# Reading an antibody interface with ribosomal protein eL33

The surface this antibody covers is a patchwork of strands, loops and a helical stretch, where aliphatic and aromatic side chains lie among polar and charged ones. It belongs to our target, the large ribosomal subunit protein eL33 of Tetrahymena thermophila.

Target sequence: MAKTSTSPVAPTRLWVKAAFTGFRRSKHTQNSNQALLKLQNVNTKEDVAFYQGKRVVYIYKGQKKNGSNYRTIWGRIGKAHGNNGVAVARFAHNLPPQAIGSVLRVMLYPNRA

Starting antibody Fv: VH: QVQLQESGPGLVKPSETLSLTCTVSGFTYDQYNDHWVRQAPGKGLEWLGVISDEGNTEYNTPFTSRLTISVDTSKNQFSLKLSSVTAADTAVYYCAREDHGALAHWGQGTLVTVSS VL: EIVLTQSPDFQSVTPKEKVTITCRASQSVRTNLHWYQQKPDQSPKLLIKHASYLQSGIPSRFSGSGSGTDFTLTINSLEAEDAATYYCQQSQELPLTFGQGTKLEIK

Predicted structure:
Amino acid sequence: MAKTSTSPVAPTRLWVKAAFTGFRRSKHTQNSNQALLKLQNVNTKEDVAFYQGKRVVYIYKGQKKNGSNYRTIWGRIGKAHGNNGVAVARFAHNLPPQAIGSVLRVMLYPNRA
Amino acid sequence: QVQLQESGPGLVKPSETLSLTCTVSGFTYDQYNDHWVRQAPGKGLEWLGVISDEGNTEYNTPFTSRLTISVDTSKNQFSLKLSSVTAADTAVYYCAREDHGALAHWGQGTLVTVSS
Amino acid sequence: EIVLTQSPDFQSVTPKEKVTITCRASQSVRTNLHWYQQKPDQSPKLLIKHASYLQSGIPSRFSGSGSGTDFTLTINSLEAEDAATYYCQQSQELPLTFGQGTKLEIK
Repeated sequence: MAKTSTSPVAPTRLWVKAAFTGFRRSKHTQNSNQALLKLQNVNTKEDVAFYQGKRVVYIYKGQKKNGSNYRTIWGRIGKAHGNNGVAVARFAHNLPPQAIGSVLRVMLYPNRA
Repeated sequence: QVQLQESGPGLVKPSETLSLTCTVSGFTYDQYNDHWVRQAPGKGLEWLGVISDEGNTEYNTPFTSRLTISVDTSKNQFSLKLSSVTAADTAVYYCAREDHGALAHWGQGTLVTVSS
Repeated sequence: EIVLTQSPDFQSVTPKEKVTITCRASQSVRTNLHWYQQKPDQSPKLLIKHASYLQSGIPSRFSGSGSGTDFTLTINSLEAEDAATYYCQQSQELPLTFGQGTKLEIK
């Protein structure tokens, strides 16, 4: 089936799915700017290396009268977390907890025209 | 066990459109990136472009005006069209499937000759 | 565009000897550097991905190392079947680029 995707803020580029599974936690507090991402079809620590440094985006709708407007929070993929294809990502603004379970877009290649 | 096979005409006249199809079989994921690479006789490898399962494409700069890559996920196929060909486009054309940046699975290649 | 320069372009080698092929990138590719073997009239075959990870079915005499800009493919004890052309390829950014190739022949 053809997918219908509308993303008014992201250019047409190669991307892969990642699931936001939760925040990285410390003993005393949640590390809100460190998100755990399960990279789709990535099952080894070796393959996480390809994704390090790549940009990732959370796309959501705004709440204003023009609430059909999409908004973005950008981040970057960091080091592997464990050995099963999970990576730590840092975002420019903390992801809302409501985004847990959401599918994010990992941009595979930098935009260098 | 992913297998790729190129198909299409081996002879194309100058100024016409070169058209190839790659058929992918074996185990396949629902998310993938597939590439076209060519090799002129006696020369090195030249990357042409990539297409995702969602139809997103990127082309190598010299080919942006002449190259179209498309995908048909229902048939497990992707294709290449290169317009306005010249003798410089004579090459073996390979399709390949990416494995996290590496081109892990290659077709056997098909020679396309551009000649009057 | 990232240019990959291999060295040497050509090497004639006696069986059982150690062979070293280098690939230098014009800018950092992290570990996004892959090695291929191509025999005459065949498609390229992936040997090593991500600088150092040997692919299933590839003999253990092949190894890879490096990060950033300098990478090495090593064949510890060359066998006659290893006569081929070897390419490096980067996947740090598009366009994907290949080295010019290193041809190994048996003496």

Every structure here is modelled and every effect on binding is predicted from those models, not measured. Binder residues carry H: for the heavy chain or L: for the light, numbered sequentially along each; target residues have no prefix. Each design is built on and compared with the working design, the best so far.

## Design 1: H:Q31E, L:R30N, L:K49N

Q: Which direction does predicted affinity move with H:Q31E, L:R30N and L:K49N?

A: Far downward. In CDR-H1, H:Gln31 rests against Val16 and hydrogen-bonds to the Lys17 backbone; glutamate bonds to Asn41 instead. Framework residue L:Lys49 forms a salt bridge with Asp47, which neutral asparagine cannot. L:Asn30 reaches the Gln52 backbone, and the binder shifts position. The losses probably outweigh the gains, and we keep the starting design.

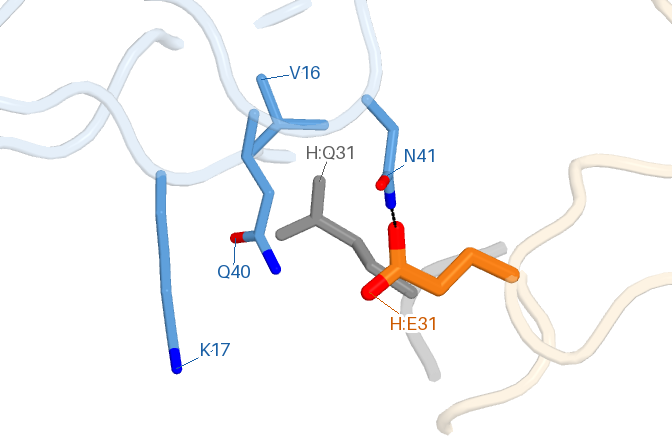
H:Q31E near Val16, Lys17 and Asn41, with the old side chain gray, the new one orange and target residues blue. The close-ups each come from a single predicted structure, whose polar contacts are dashed; the text goes by what most predictions agree on, which may be fewer bonds.

## Design 2: H:G101L, L:E93I

Q: Do H:G101L and L:E93I hurt or help predicted binding?

A: They hurt, and are dropped. Leucine in CDR-H3 reaches Leu108, where glycine only grazes Phe50, and L:Ile93 keeps glutamate's contact with Pro110. However, the Asp47 salt bridge disappears, as does the bond from H:His100 to the Asn41 backbone. The added packing may not repay those losses.

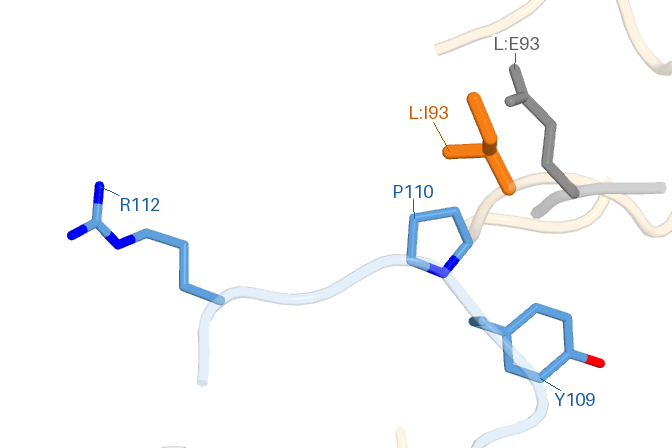
L:E93I near Tyr109, Pro110 and Arg112.

## Design 3: H:Y29D, L:Q92Y

Q: Is modelled binding lower or higher after H:Y29D and L:Q92Y?

A: Neither; essentially the same. H:Asp29 touches Asn41 as tyrosine does. In CDR-L3, L:Tyr92 replaces a marginally engaged glutamine and meets Asn111 through packing and a backbone hydrogen bond. The extra contacts bring no net benefit, so neither mutation stays.

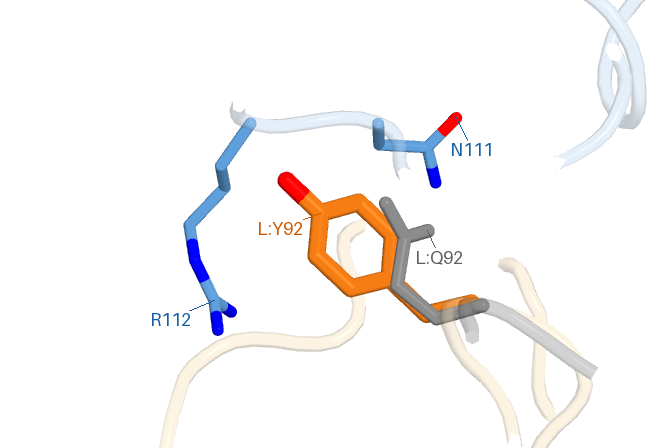
L:Q92Y beside Asn111 and Arg112.

## Design 4: H:N33F, L:S52T

Q: Which way does computed affinity move with H:N33F and L:S52T?

A: Upward. In CDR-H1, H:Asn33 only brushes Leu14 and Leu108, whereas phenylalanine settles against both and against Val16. A large nonpolar ring suits this aliphatic patch. Nearby, H:Asp30 bonds to Asn41 and H:Gln31 to the Trp15 backbone. Neither L:Ser52 nor threonine makes lasting contact, so the ring is the likelier cause, though it is not tested alone. Both mutations enter the working design.

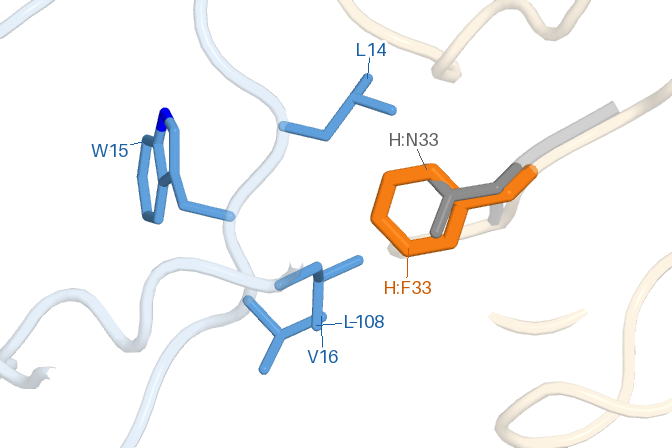
H:N33F with Leu14, Val16 and Leu108.

## Design 5: H:Y29D, L:R30G

Q: Are H:Y29D and L:R30G expected to hurt or help binding?

A: To hurt slightly. H:Asp29 keeps the Asn41 contact, while glycine in CDR-L1 gives up arginine's faint touch on Gln52. H:Asp30 loses its bond to Asn41, but bonds form elsewhere, leaving the cause unclear. We keep neither.

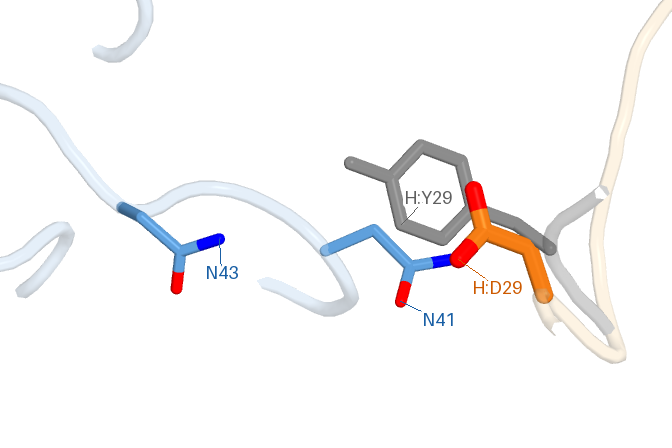
H:Y29D beside Asn41 and Asn43.

## Design 6: H:E58A, H:E98Q

Q: Is predicted binding lower or higher after H:E58A and H:E98Q?

A: Slightly higher. In the working design, H:Glu98 of CDR-H3 only skims Phe50 and Tyr109; glutamine hydrogen-bonds to Tyr109. Alanine in CDR-H2 surrenders most of H:Glu58's contact with Leu14. A neutral amide may be easier to bury among aromatic rings than a carboxylate, though either mutation could contribute. Both are carried forward.

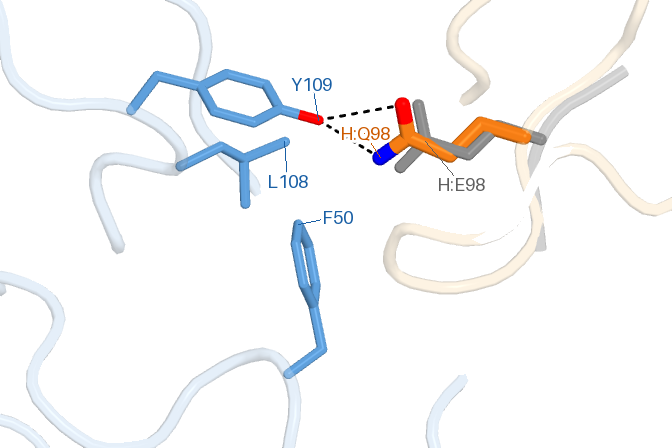
H:E98Q with Phe50, Leu108 and Tyr109.

## Design 7: H:S52T, H:T57I, L:K49R

Q: Where does modelled affinity go with H:S52T, H:T57I and L:K49R?

A: Downward. Arginine preserves the Asp47 salt bridge, H:Thr52 grazes Leu14 as serine does, and the H:Ile57 backbone gains a bond to Thr12. Meanwhile, H:Phe33 leaves Leu14 and H:Gln31 loses its Trp15 bond. That loosening of CDR-H1 may explain the decline, and the set is discarded.

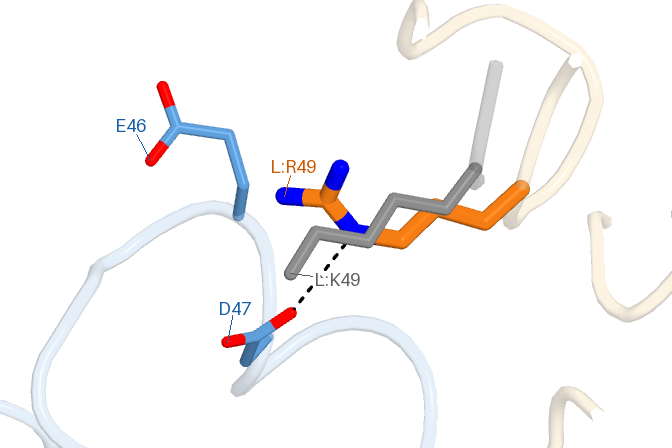
L:K49R beside Glu46 and Asp47.

## Design 8: H:Q31E, H:N56M, L:K49N

Q: Do H:Q31E, H:N56M and L:K49N hurt or help computed binding?

A: They hurt greatly, and none stays. H:Glu31 gains a salt bridge with Lys17 but forfeits glutamine's bonds to the Trp15 and Lys17 backbone. H:Met56 trades a bond to the Arg13 backbone for packing along Arg13, Leu14 and Trp15. L:Asn49 again abandons Asp47. Design 1 shares H:Q31E and L:K49N, which casts suspicion on that pair without separating them.

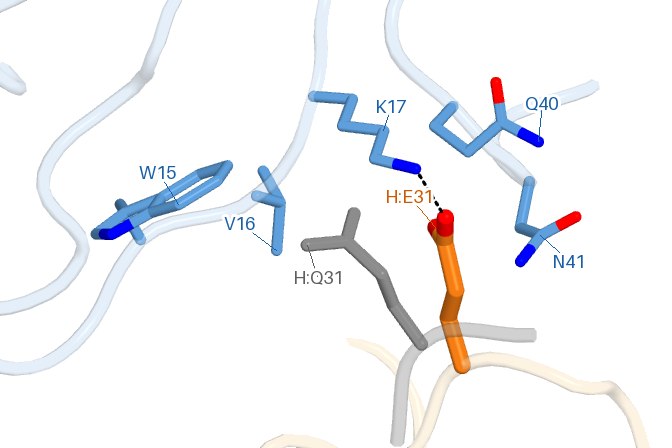
H:Q31E with Trp15, Lys17 and Gln40.

## Design 9: H:Y29I, H:Y32F

Q: Is expected binding lower or higher after H:Y29I and H:Y32F?

A: About the same. H:Ile29 takes over the contact with Asn41, suggesting that it needs no aromatic ring. At H:32, neither tyrosine nor phenylalanine steadily touches the target. The working design stands.

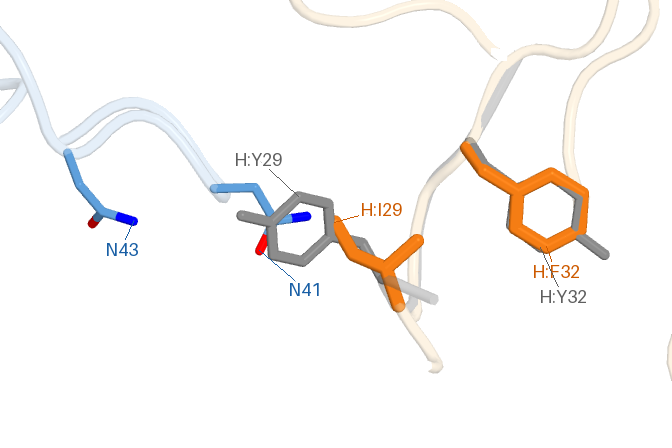
H:Y29I and H:Y32F with Asn41 and Asn43.

## Design 10: H:T28S, L:T31K

Q: Which direction does predicted affinity take with H:T28S and L:T31K?

A: It stays roughly put. H:28 is disengaged with either side chain, and lysine loses only L:Thr31's glancing contact with Ala49. These positions appear peripheral, and neither mutation is adopted here.

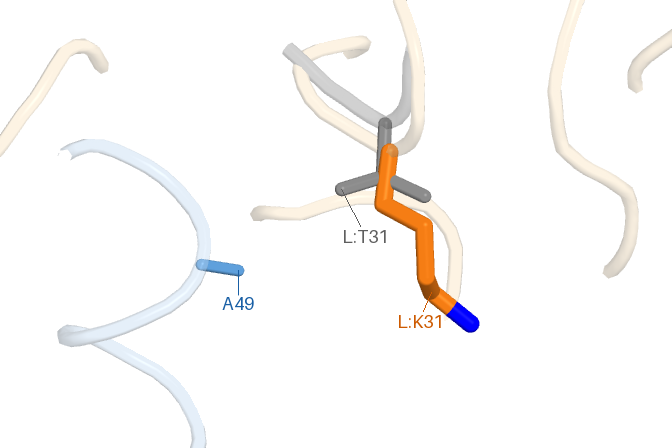
L:T31K with Ala49.

## Design 11: H:H100R, L:N32M, L:L94Y

Q: Do H:H100R, L:N32M and L:L94Y hurt or help modelled binding?

A: They hurt badly. In the working design, H:His100 nestles among Val42, Asp47, Phe50 and Tyr51, bonding to Tyr51 and the Asn41 backbone. L:Asn32 lies against Phe50, and L:Leu94 against Tyr109. The mutant cannot be placed reliably, so its contacts are unknown. Larger side chains may disrupt a close fit, and we discard all three.

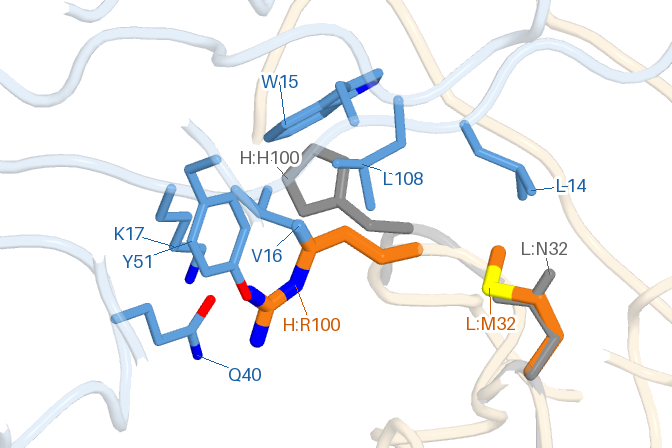
H:H100R and L:N32M, with the old binder laid onto the new pose, alongside Trp15, Val16, Tyr51 and Leu108.

## Design 12: H:Q98Y, L:R30H

Q: Is computed binding lower or higher after H:Q98Y and L:R30H?

A: Essentially unchanged. H:Tyr98 exchanges the Tyr109 hydrogen bond for one to Tyr51 and leans on Phe50 and Leu108. However, H:His100 and L:His50 lose Phe50, and L:His30 lacks arginine's contact with Gln52. Gains and losses seem to cancel, so the working design remains.

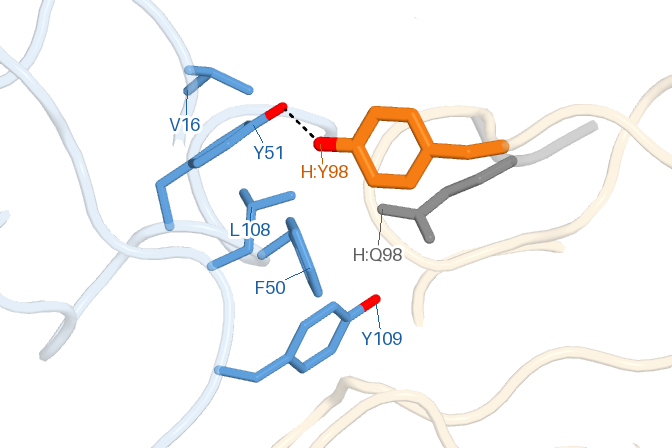
H:Q98Y among Phe50, Tyr51, Leu108 and Tyr109.

## Design 13: H:G101L, L:S91G

Q: Which way does expected affinity move with H:G101L and L:S91G?

A: Nowhere to speak of. H:Leu101 adds packing against Phe50 and Leu108, while L:Gly91 loses serine's light touch on Phe50. H:Gln98 loses its Tyr109 bond and H:Gln31 its Trp15 bond, perhaps offsetting the hydrophobic gain. Neither mutation is kept.

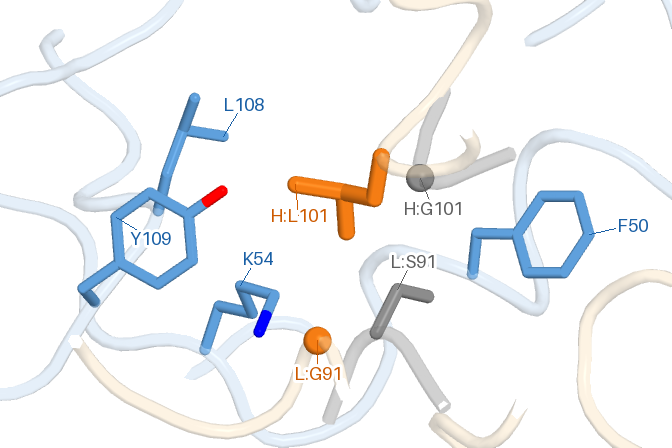
H:G101L and L:S91G with Phe50, Leu108 and Tyr109.

## Design 14: H:Y29I, H:A102S, L:T31K

Q: Are H:Y29I, H:A102S and L:T31K predicted to hurt or help binding?

A: To help slightly. H:Ile29 touches Asn41 less than tyrosine does, and neither H:Ser102 nor L:Lys31 holds onto the target. H:Asp30 now bonds to Asn41 through its own backbone, and L:His50 exchanges Phe50 packing for a bond to Asp47. The contacts do not clearly explain the gain. All three join the working design.

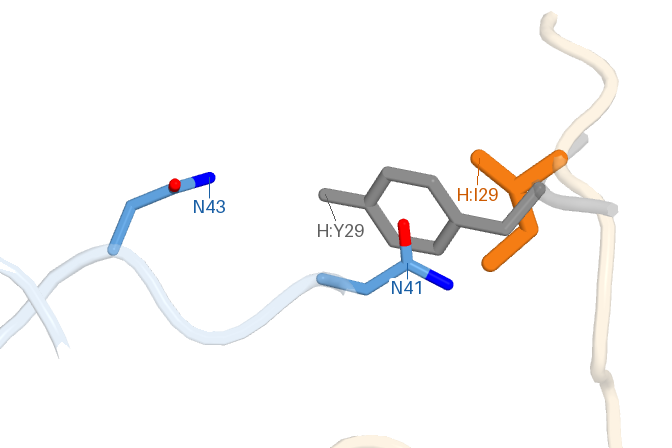
H:Y29I near Asn41 and Asn43.

## Design 15: H:Q98V, L:Q92M

Q: Is modelled binding lower or higher after H:Q98V and L:Q92M?

A: Lower. Short, nonpolar valine cannot reproduce H:Gln98's bond to Tyr109 and makes no lasting contact. L:Met92 remains marginal, like glutamine. H:Asp30 also loses its links to Lys17 and Gln40. These polar losses plausibly explain the drop, and both mutations are set aside.

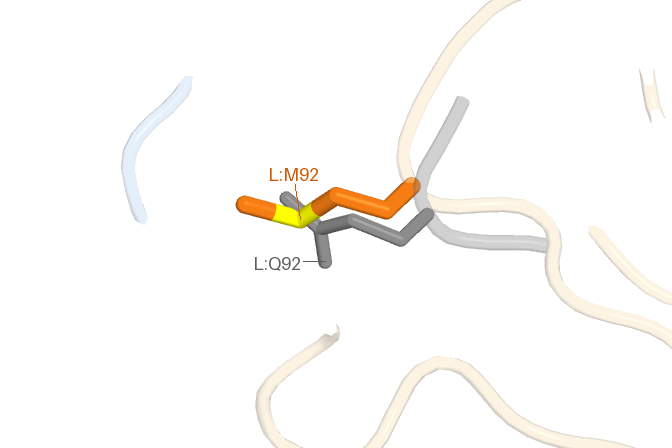
L:Q92M, with no target residue close enough to draw.

## Design 16: H:S52D, H:Q98M, L:N32S

Q: Where does computed affinity go with H:S52D, H:Q98M and L:N32S?

A: Downward. H:Met98 merely skims Phe50 and Tyr109, without glutamine's hydrogen bond, and the smaller L:Ser32 largely withdraws from Phe50. H:Asp52 presses on Leu14 more than serine does, putting a charge against a nonpolar side chain. Any of these could cost something, and none is retained.

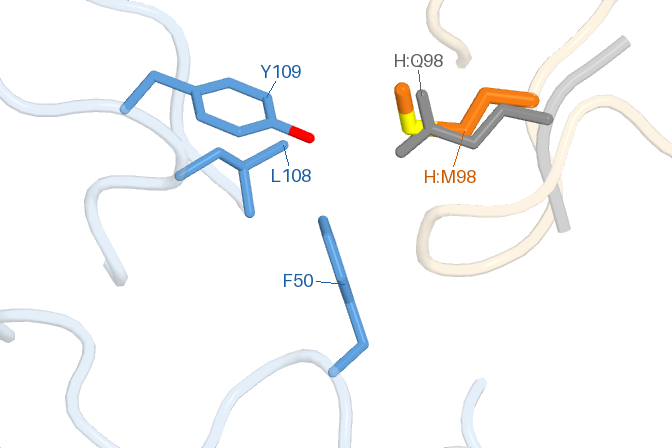
H:Q98M with Phe50, Leu108 and Tyr109.

## Design 17: H:I29D, H:G101L

Q: Do H:I29D and H:G101L hurt or help predicted binding?

A: They hurt. H:Asp29 restores fuller contact with Asn41, and H:Leu101 again reaches Phe50 and Leu108. But H:Gln98 loses its Tyr109 bond, and H:Asp30 its links to Lys17 and Asn41. New packing seems to come at the expense of polar contacts, so the working design holds.

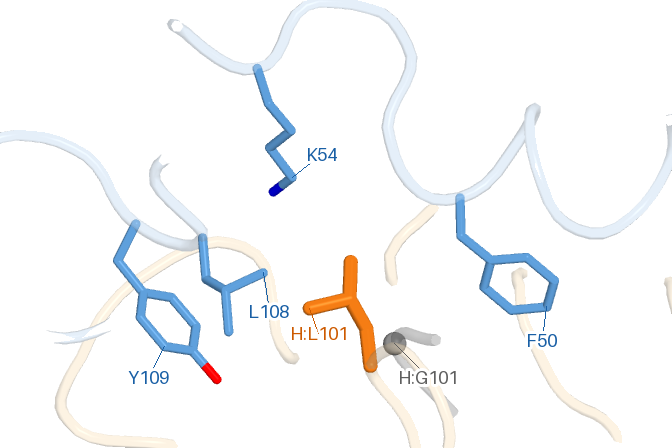
H:G101L with Phe50, Leu108 and Tyr109.

## The resulting antibody

Design 14 is the best overall, with predicted binding far better than at the start. It carries H:Y29I, H:N33F, H:E58A, H:E98Q, H:A102S, L:T31K and L:S52T, and its interface is modelled with confidence.

Final sequence: VH: QVQLQESGPGLVKPSETLSLTCTVSGFTIDQYFDHWVRQAPGKGLEWLGVISDEGNTAYNTPFTSRLTISVDTSKNQFSLKLSSVTAADTAVYYCARQDHGSLAHWGQGTLVTVSS VL: EIVLTQSPDFQSVTPKEKVTITCRASQSVRKNLHWYQQKPDQSPKLLIKHATYLQSGIPSRFSGSGSGTDFTLTINSLEAEDAATYYCQQSQELPLTFGQGTKLEIK

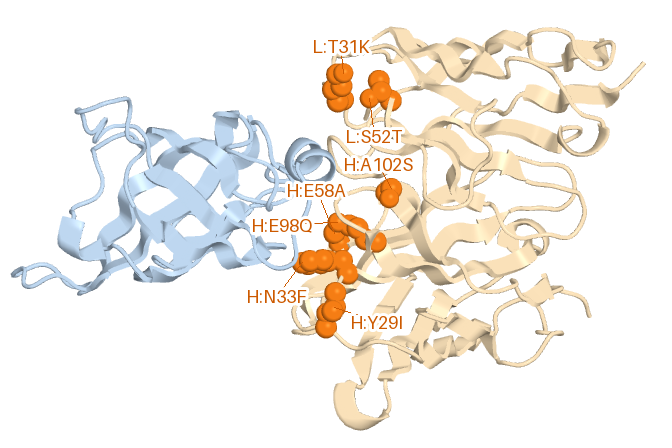
The whole final complex, with the target pale blue, the binder pale orange and side chains that differ from the start as orange spheres.

## What this target wants from a binder

In CDR-H1, the predictions favor a nonpolar ring at H:33 over Leu14, Val16 and Leu108. Beside it, neutral H:Gln31 bonds to the target's strand backbone, and H:Asp30 engages Lys17, Gln40 and Asn41.

In CDR-H3, they favor keeping H:His100 among Val42, Asp47, Phe50 and Tyr51, with a neutral hydrogen-bonding side chain at H:98. Designs with glutamine or tyrosine there fare similarly, while those with valine or methionine fall behind.

On the light chain, they favor L:Lys49 and L:His50 facing Asp47, L:Asn32 against Phe50, and L:Leu94 against Tyr109.

They disfavor combining an acid at H:31 with loss of the L:49 charge, or enlarging H:100, L:32 and L:94 together. No design with leucine at H:101 or aspartate at H:29 improves. Because the mutations come in groups, each preference is an inference, but together they favor covering the hydrophobic patch while preserving the polar contacts around it.